# Mutating a nanobody against Pandoraea thioredoxin

The target is thioredoxin from Pandoraea: MNNVTAIQNHKHFEACLSEFSTLQVAYFYTPWSKSCQLFAQEFVNVTNKFADSVQFLKIDIERCEDTARAHRICCTPTFVFYVQNQKVAEFSEPNGEALTELIELHKSG

The starting nanobody, numbered sequentially rather than by an antibody scheme: QVQLVESGGGLAKPGGSLRLSCVATGTIVDENLVGWYRQAPGKDRELVAEIDNDGTPNYADSVKGRFTISRDDAKNAVYLQMSDLKSEDTAVYYCNIAEKKPITRVKVRYFYWGQGTRVTVSS

All structures and binding effects here are computed predictions that only experiments could confirm.

## Trial 1: K107G/V108Y/R109K/F111L

With K107G/V108Y/R109K/F111L in CDR3, the nanobody is predicted to bind far worse than its parent, the starting design. Gly107 gains a backbone hydrogen bond to target Ser92, and Tyr108 a hydrogen bond to target His106. However, Lys109 lacks the arginine's salt bridge to target Glu90, and Leu111 no longer reaches that glutamate as the phenylalanine did. The backbone pairing with the target strand at Val88 and Glu90 survives, so side-chain fit may be the problem, though no single mutation can be blamed.

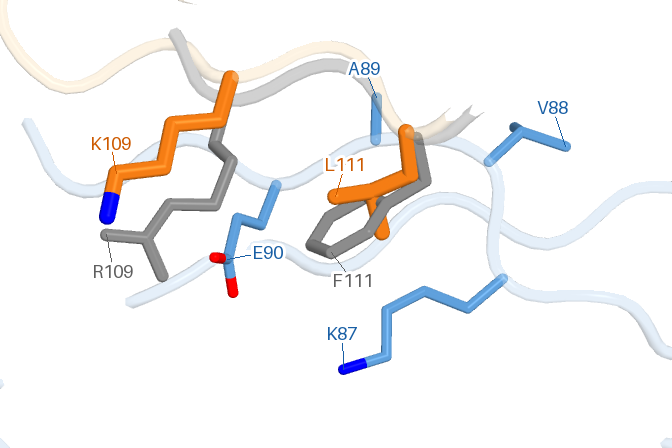
F111L and R109K beside target Lys87, Val88, Ala89 and Glu90, with old side chains gray, new ones orange and target residues blue. In every panel, a dashed line is a polar contact in that particular model; some don't hold up in repeat predictions, and the text doesn't count them.

## Trial 2: V106K

V106K, also in CDR3, lowers computed binding. The valine nestles among target Phe91, Glu93, Asn95 and Ala98, between strand and helix. Lysine gives this up for a salt bridge to target Glu101, while binder Ile103 and Tyr110 lose contacts with the helix. The new charge pair apparently does not repay the lost packing.

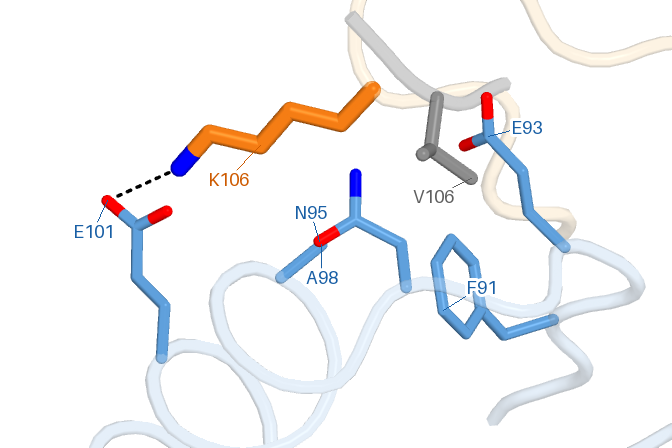
V106K with target Phe91, Glu93, Asn95, Ala98 and Glu101.

## Trial 3: T104I/V106S/R109G/F111Y

The CDR3 combination T104I/V106S/R109G/F111Y is predicted to bind much worse, and the complex cannot be modelled reliably. In the parent, Thr104 only grazes the target helix, but Val106 provides nonpolar packing, Arg109 pairs with target Glu90, and Phe111 covers the strand. Disturbing these together, with a flexible glycine in the paired backbone, may leave the loop poorly anchored.

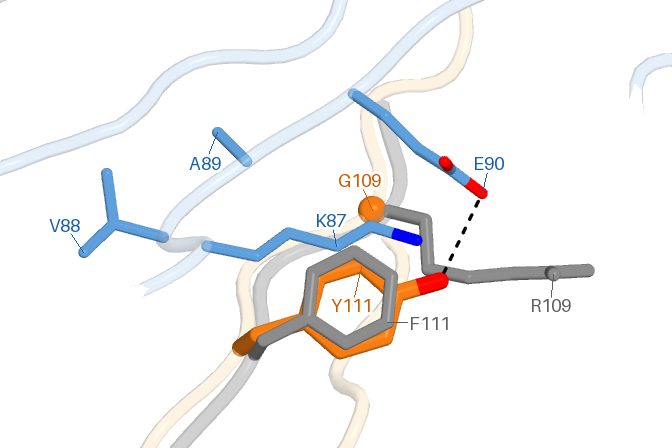
F111Y and R109G with target Lys87, Val88, Ala89 and Glu90.

## Trial 4: K107P

K107P raises computed binding, and this variant becomes the parent. The lysine only brushes target Phe91, and the proline is similarly peripheral, lying lightly against Phe91 and Glu93. Contacts therefore explain little. Proline restricts the backbone and might favor the bound shape of CDR3, but that is an inference.

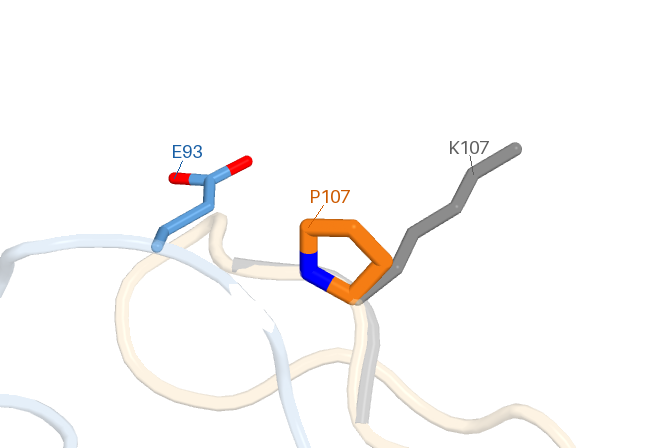
K107P near target Glu93.

## Trial 5: T104S/V106P/P107R/Y110F

Computed binding drops sharply with T104S/V106P/P107R/Y110F. Phe110 spreads beyond the tyrosine's partners, target Leu102 and His106, to reach Ala89 and Leu105, while Arg107 only skims the surface. Ser104 and Pro106 lose their hold on the target, and binder Ile103 leaves target Glu101 and Leu102. The tip of CDR3 seems to peel away, possibly because proline distorts it at position 106.

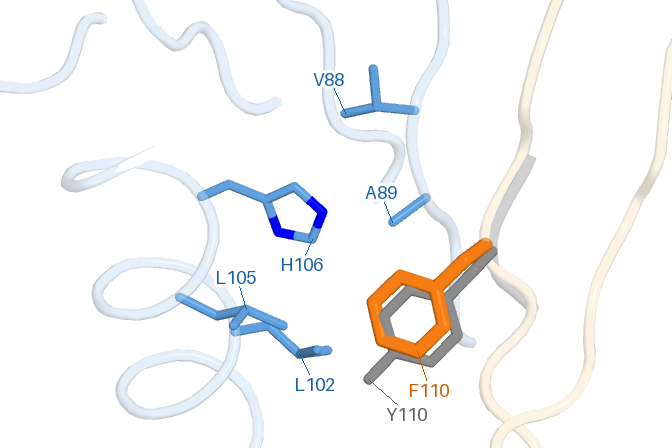
Y110F among target Val88, Ala89, Leu102, Leu105 and His106.

## Trial 6: T104A

T104A leaves computed binding about the same and is not kept. Threonine rests against target Glu97, and alanine touches both Glu97 and Ala98 on the same helix. The threonine's hydroxyl and branching appear dispensable.

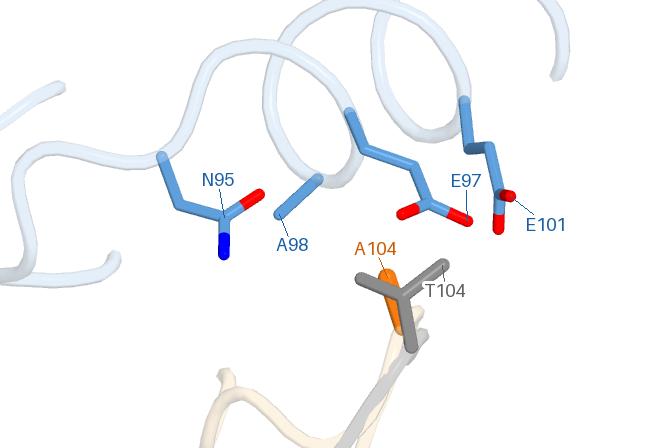
T104A with target Asn95, Glu97, Ala98 and Glu101.

## Trial 7: E50T/P107E/V108L/R109H

E50T/P107E/V108L/R109H is predicted to bind far worse, with no dependable placement on the target. The mutations remove the charge that pairs Glu50 in CDR2 with target Arg72, and reshape the side chain at 108 that fits against target Phe91 and Leu102. They also add an acid and remove an arginine near target Glu90 and Glu93. Poorer charge matching is plausible, but the effects cannot be separated.

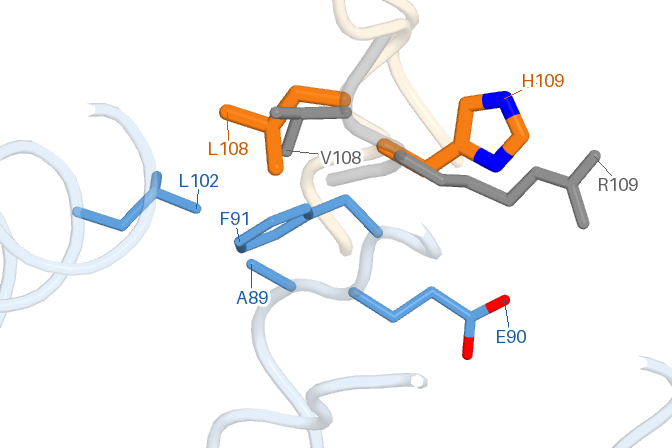
V108L and R109H with target Ala89, Glu90, Phe91 and Leu102.

## Trial 8: E50Y

With E50Y alone, computed binding goes down. Tyrosine lies against target Arg72 and hydrogen-bonds to it, but the glutamate's salt bridge is gone. This suggests that the arginine is better served by an opposite charge than by a neutral aromatic partner.

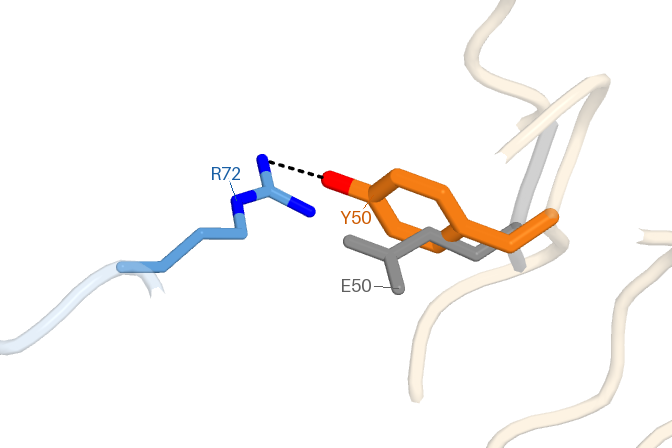
E50Y beside target Arg72.

## Trial 9: T104D

T104D makes no appreciable difference to computed binding, so the parent stays. Aspartate gives up the threonine's contact with target Glu97 and sits near the like charge of Glu101. That looks unfavorable, but the position seems tolerant, perhaps because water screens the charges.

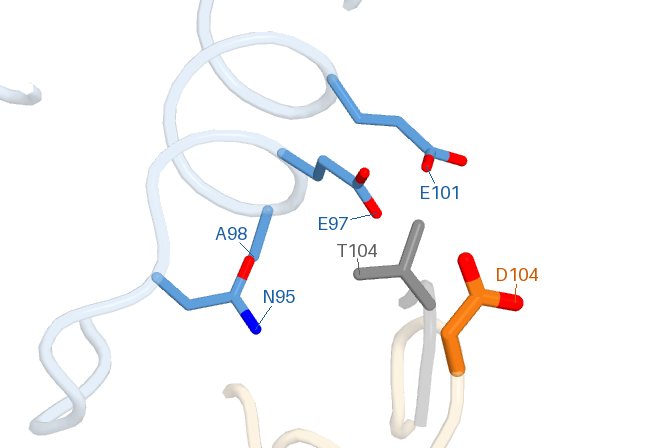
T104D with target Asn95, Glu97, Ala98 and Glu101.

## Trial 10: E50Q/I103R/P107V/F111Y

The variant E50Q/I103R/P107V/F111Y is predicted to bind worse. Tyr111 keeps the phenylalanine's strand contacts and adds a hydrogen bond to target Glu90, while Val107 remains peripheral. Gln50 reduces the salt bridge with target Arg72 to a hydrogen bond. Arg103 only grazes the helix where isoleucine fitted against target Ala98, Glu101 and Leu102, and binder Val108 loses target Phe91. These losses probably outweigh the added polar contact.

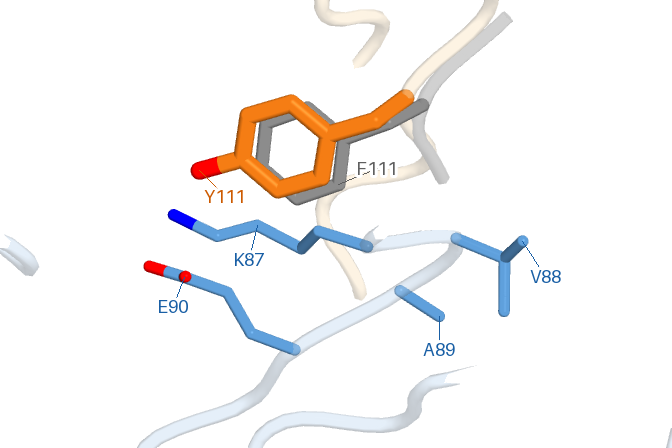
F111Y with target Lys87, Val88, Ala89 and Glu90.

## Trial 11: F111R

F111R sends computed binding steeply down and leaves no trustworthy model of the complex. The parent's ring lies along target Lys87, Val88, Ala89 and Glu90, while its backbone hydrogen-bonds to Val88. Arginine could in principle reach Glu90, but a flexible, charged side chain is probably a poor cover for this strand, especially near the positive Lys87.

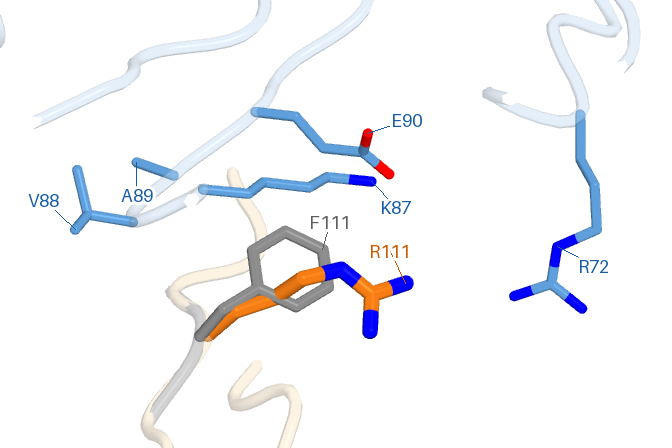
F111R, laid onto the parent's pose, with target Arg72, Lys87, Val88, Ala89 and Glu90.

## Trial 12: F111N

F111N is also predicted to bind far worse, again without a well-defined complex. Asparagine is neutral, so added charge cannot explain both results. What both mutations remove is a broad nonpolar surface, which likely holds CDR3 against the target strand and shelters the backbone hydrogen bonding from water.

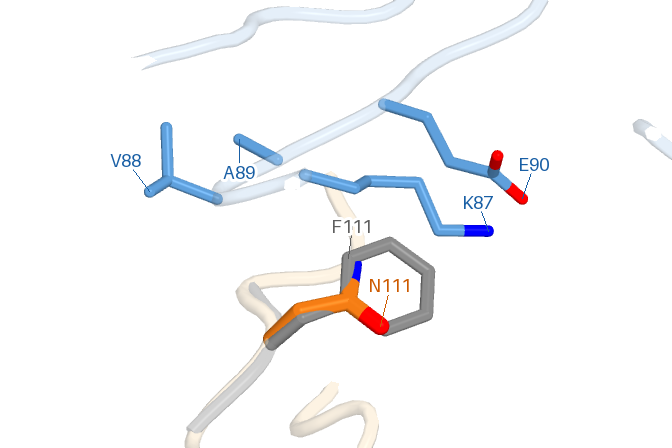
F111N with target Lys87, Val88, Ala89 and Glu90.

## Trial 13: I103Y

Computed binding falls with I103Y. Tyrosine still meets target Glu101 and Leu102 but loses Ala98, and neighboring binder Thr104 comes off target Glu97. Binder Tyr110 does pick up target Ala89. The ring appears to fit this part of the helix less well than a compact aliphatic side chain.

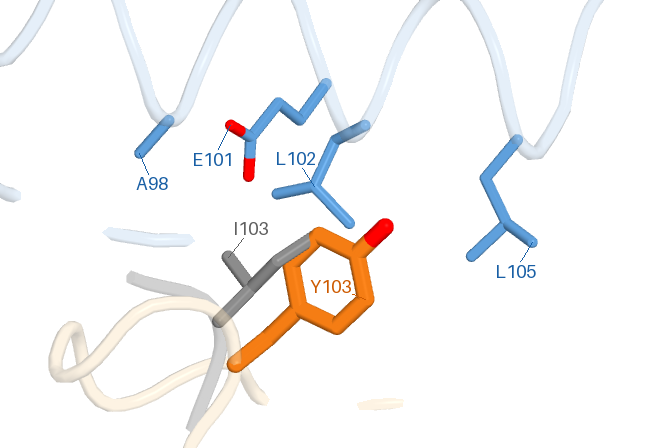
I103Y with target Ala98, Glu101, Leu102 and Leu105.

## Trial 14: T104A/R105G/V106A/Y110F

T104A/R105G/V106A/Y110F is predicted to bind better and becomes the parent, retaining Pro107. Ala104 touches target Glu97 and Ala98, and its backbone hydrogen-bonds to Asn95. Gly105 brushes target Glu93 and Asn95, where arginine had no lasting contact, while Ala106 keeps only Glu93 of the valine's partners. Phe110 extends the tyrosine's contacts to target Ala89 and Leu105.

Smaller side chains may let the loop tip settle closer while phenylalanine fills the nonpolar patch. No mutation can take sole credit: T104A was neutral alone, and Y110F also appeared in the unfavorable trial 5.

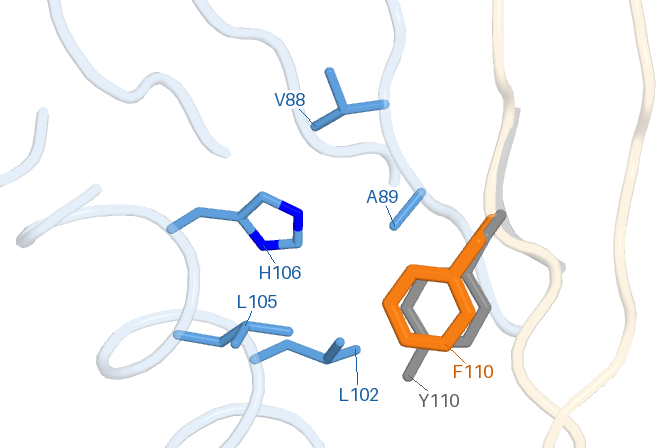
Y110F with target Val88, Ala89, Leu102, Leu105 and His106.

## Trial 15: I103V

With I103V, computed binding is essentially unchanged, and isoleucine stays. Valine reaches the same target residues, Ala98, Glu101 and Leu102, so a shorter branched side chain seems sufficient. Framework Arg45 loses its hydrogen bond to target Gln86 without an evident cost.

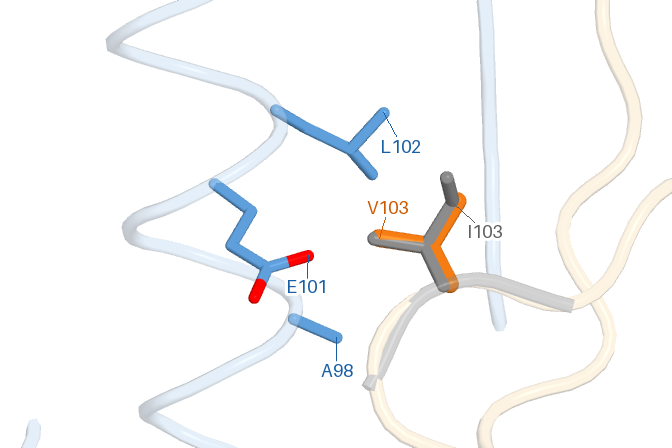
I103V with target Ala98, Glu101 and Leu102.

## Trial 16: I103H/V108A/R109E/F111Y

I103H/V108A/R109E/F111Y cuts computed binding heavily, and the nanobody shifts on the target. His103 hydrogen-bonds to the backbone of target Glu101, but Ala108 hardly reaches the valine's partners, Phe91 and Leu102. Glu109 keeps its backbone pairing while bringing a like charge next to target Glu90, which the ring at 111 no longer touches. Binder Ala104 and Ala106 lose contacts too. Lost packing and repulsion probably both contribute.

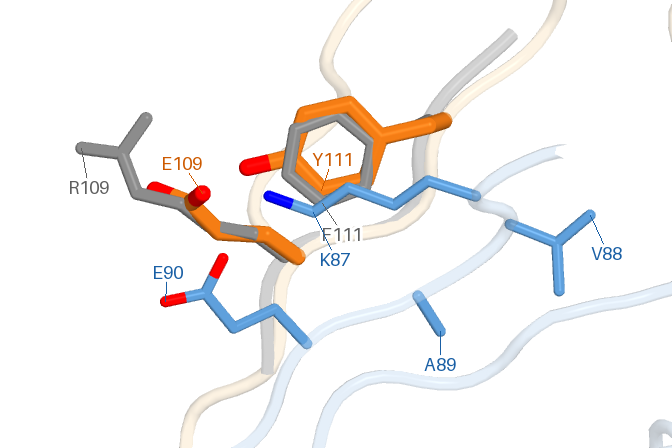
F111Y and R109E with target Lys87, Val88, Ala89 and Glu90.

## Trial 17: E99D

E99D, near the base of CDR3, is predicted to bind worse. Neither glutamate nor aspartate makes a persistent contact with the target, so the interface offers no explanation. The shorter side chain might alter how the loop is supported.

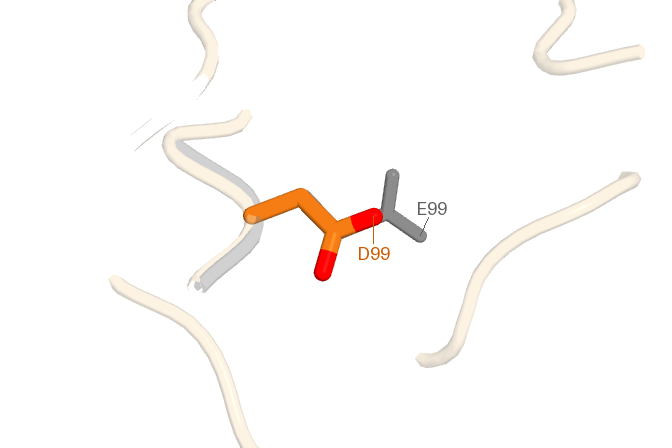
E99D, with no target residue close enough to be drawn.

## Trial 18: A98I

A98I in the nanobody's CDR3 leaves computed binding roughly level and is not adopted. Neither side chain engages the target. Elsewhere, binder Arg45 loses its hydrogen bond to target Gln86, and Glu50 its salt bridge to target Arg72. That bridge is thus not essential in every model, and its loss may not be the whole story of E50Y.

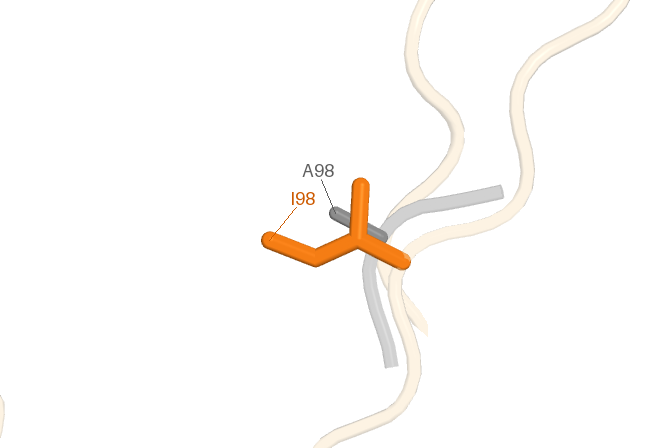
Binder mutation A98I, with no target residue near enough to show.

## Trial 19: P107R

P107R is predicted to bind about as well as the parent, which is retained. Where proline made only glancing contacts, Arg107 forms a salt bridge and a backbone hydrogen bond with target Glu93. Binder Ala106 trades Glu93 for target Phe91 and Asn95, and Ile103 loses target Leu102. The gains and losses seem to cancel, so proline is not the only workable choice here.

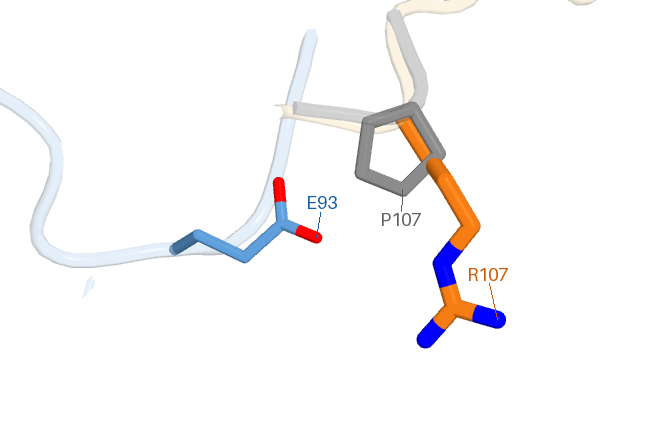
P107R beside target Glu93.

## The resulting design and what the target wants

The best design is that of trial 14, carrying T104A/R105G/V106A/K107P/Y110F. It is predicted to bind better than the starting nanobody, with moderate confidence in the modelled interface.

Its sequence is: QVQLVESGGGLAKPGGSLRLSCVATGTIVDENLVGWYRQAPGKDRELVAEIDNDGTPNYADSVKGRFTISRDDAKNAVYLQMSDLKSEDTAVYYCNIAEKKPIAGAPVRFFYWGQGTRVTVSS

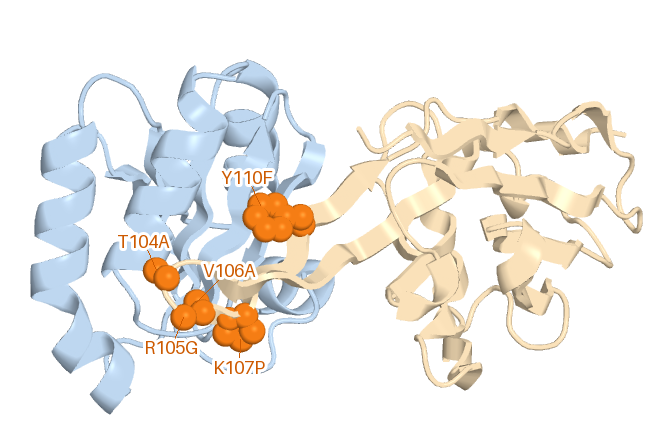
The final complex, with the target pale blue, the binder pale orange and side chains that differ from the start as orange spheres.

The predictions favor a CDR3 that pairs with the target strand, through backbone hydrogen bonds from binder Arg109 to Glu90 and from Phe111 to Val88, with framework Trp113 bonding to the backbone of Lys87. Phenylalanine at 111 has the clearest support: arginine and asparagine are each very costly, while leucine and tyrosine appear only in unfavorable combinations. Arg109 and Val108 are also best left alone, although neither was changed in isolation.

Between strand and helix, the target's Ala89, Phe91, Leu102 and Leu105 call for nonpolar partners. Binder Val108 and Phe110 supply these, together with isoleucine or valine at 103. At the loop tip, the predictions favor small residues at 104 to 106 as a group, though 104 is tolerant on its own. Proline improves on lysine at 107, and arginine matches proline in the final background. Outside CDR3, Glu50 is the preferred partner for target Arg72 among those tried.

The changes to avoid are polar replacements for Phe111, tyrosine at 103 or 50, lysine at 106, shortening binder Glu99, and probably an acid facing target Glu90. In these models, a new salt bridge or hydrogen bond does not improve a design when it comes at the expense of nonpolar packing.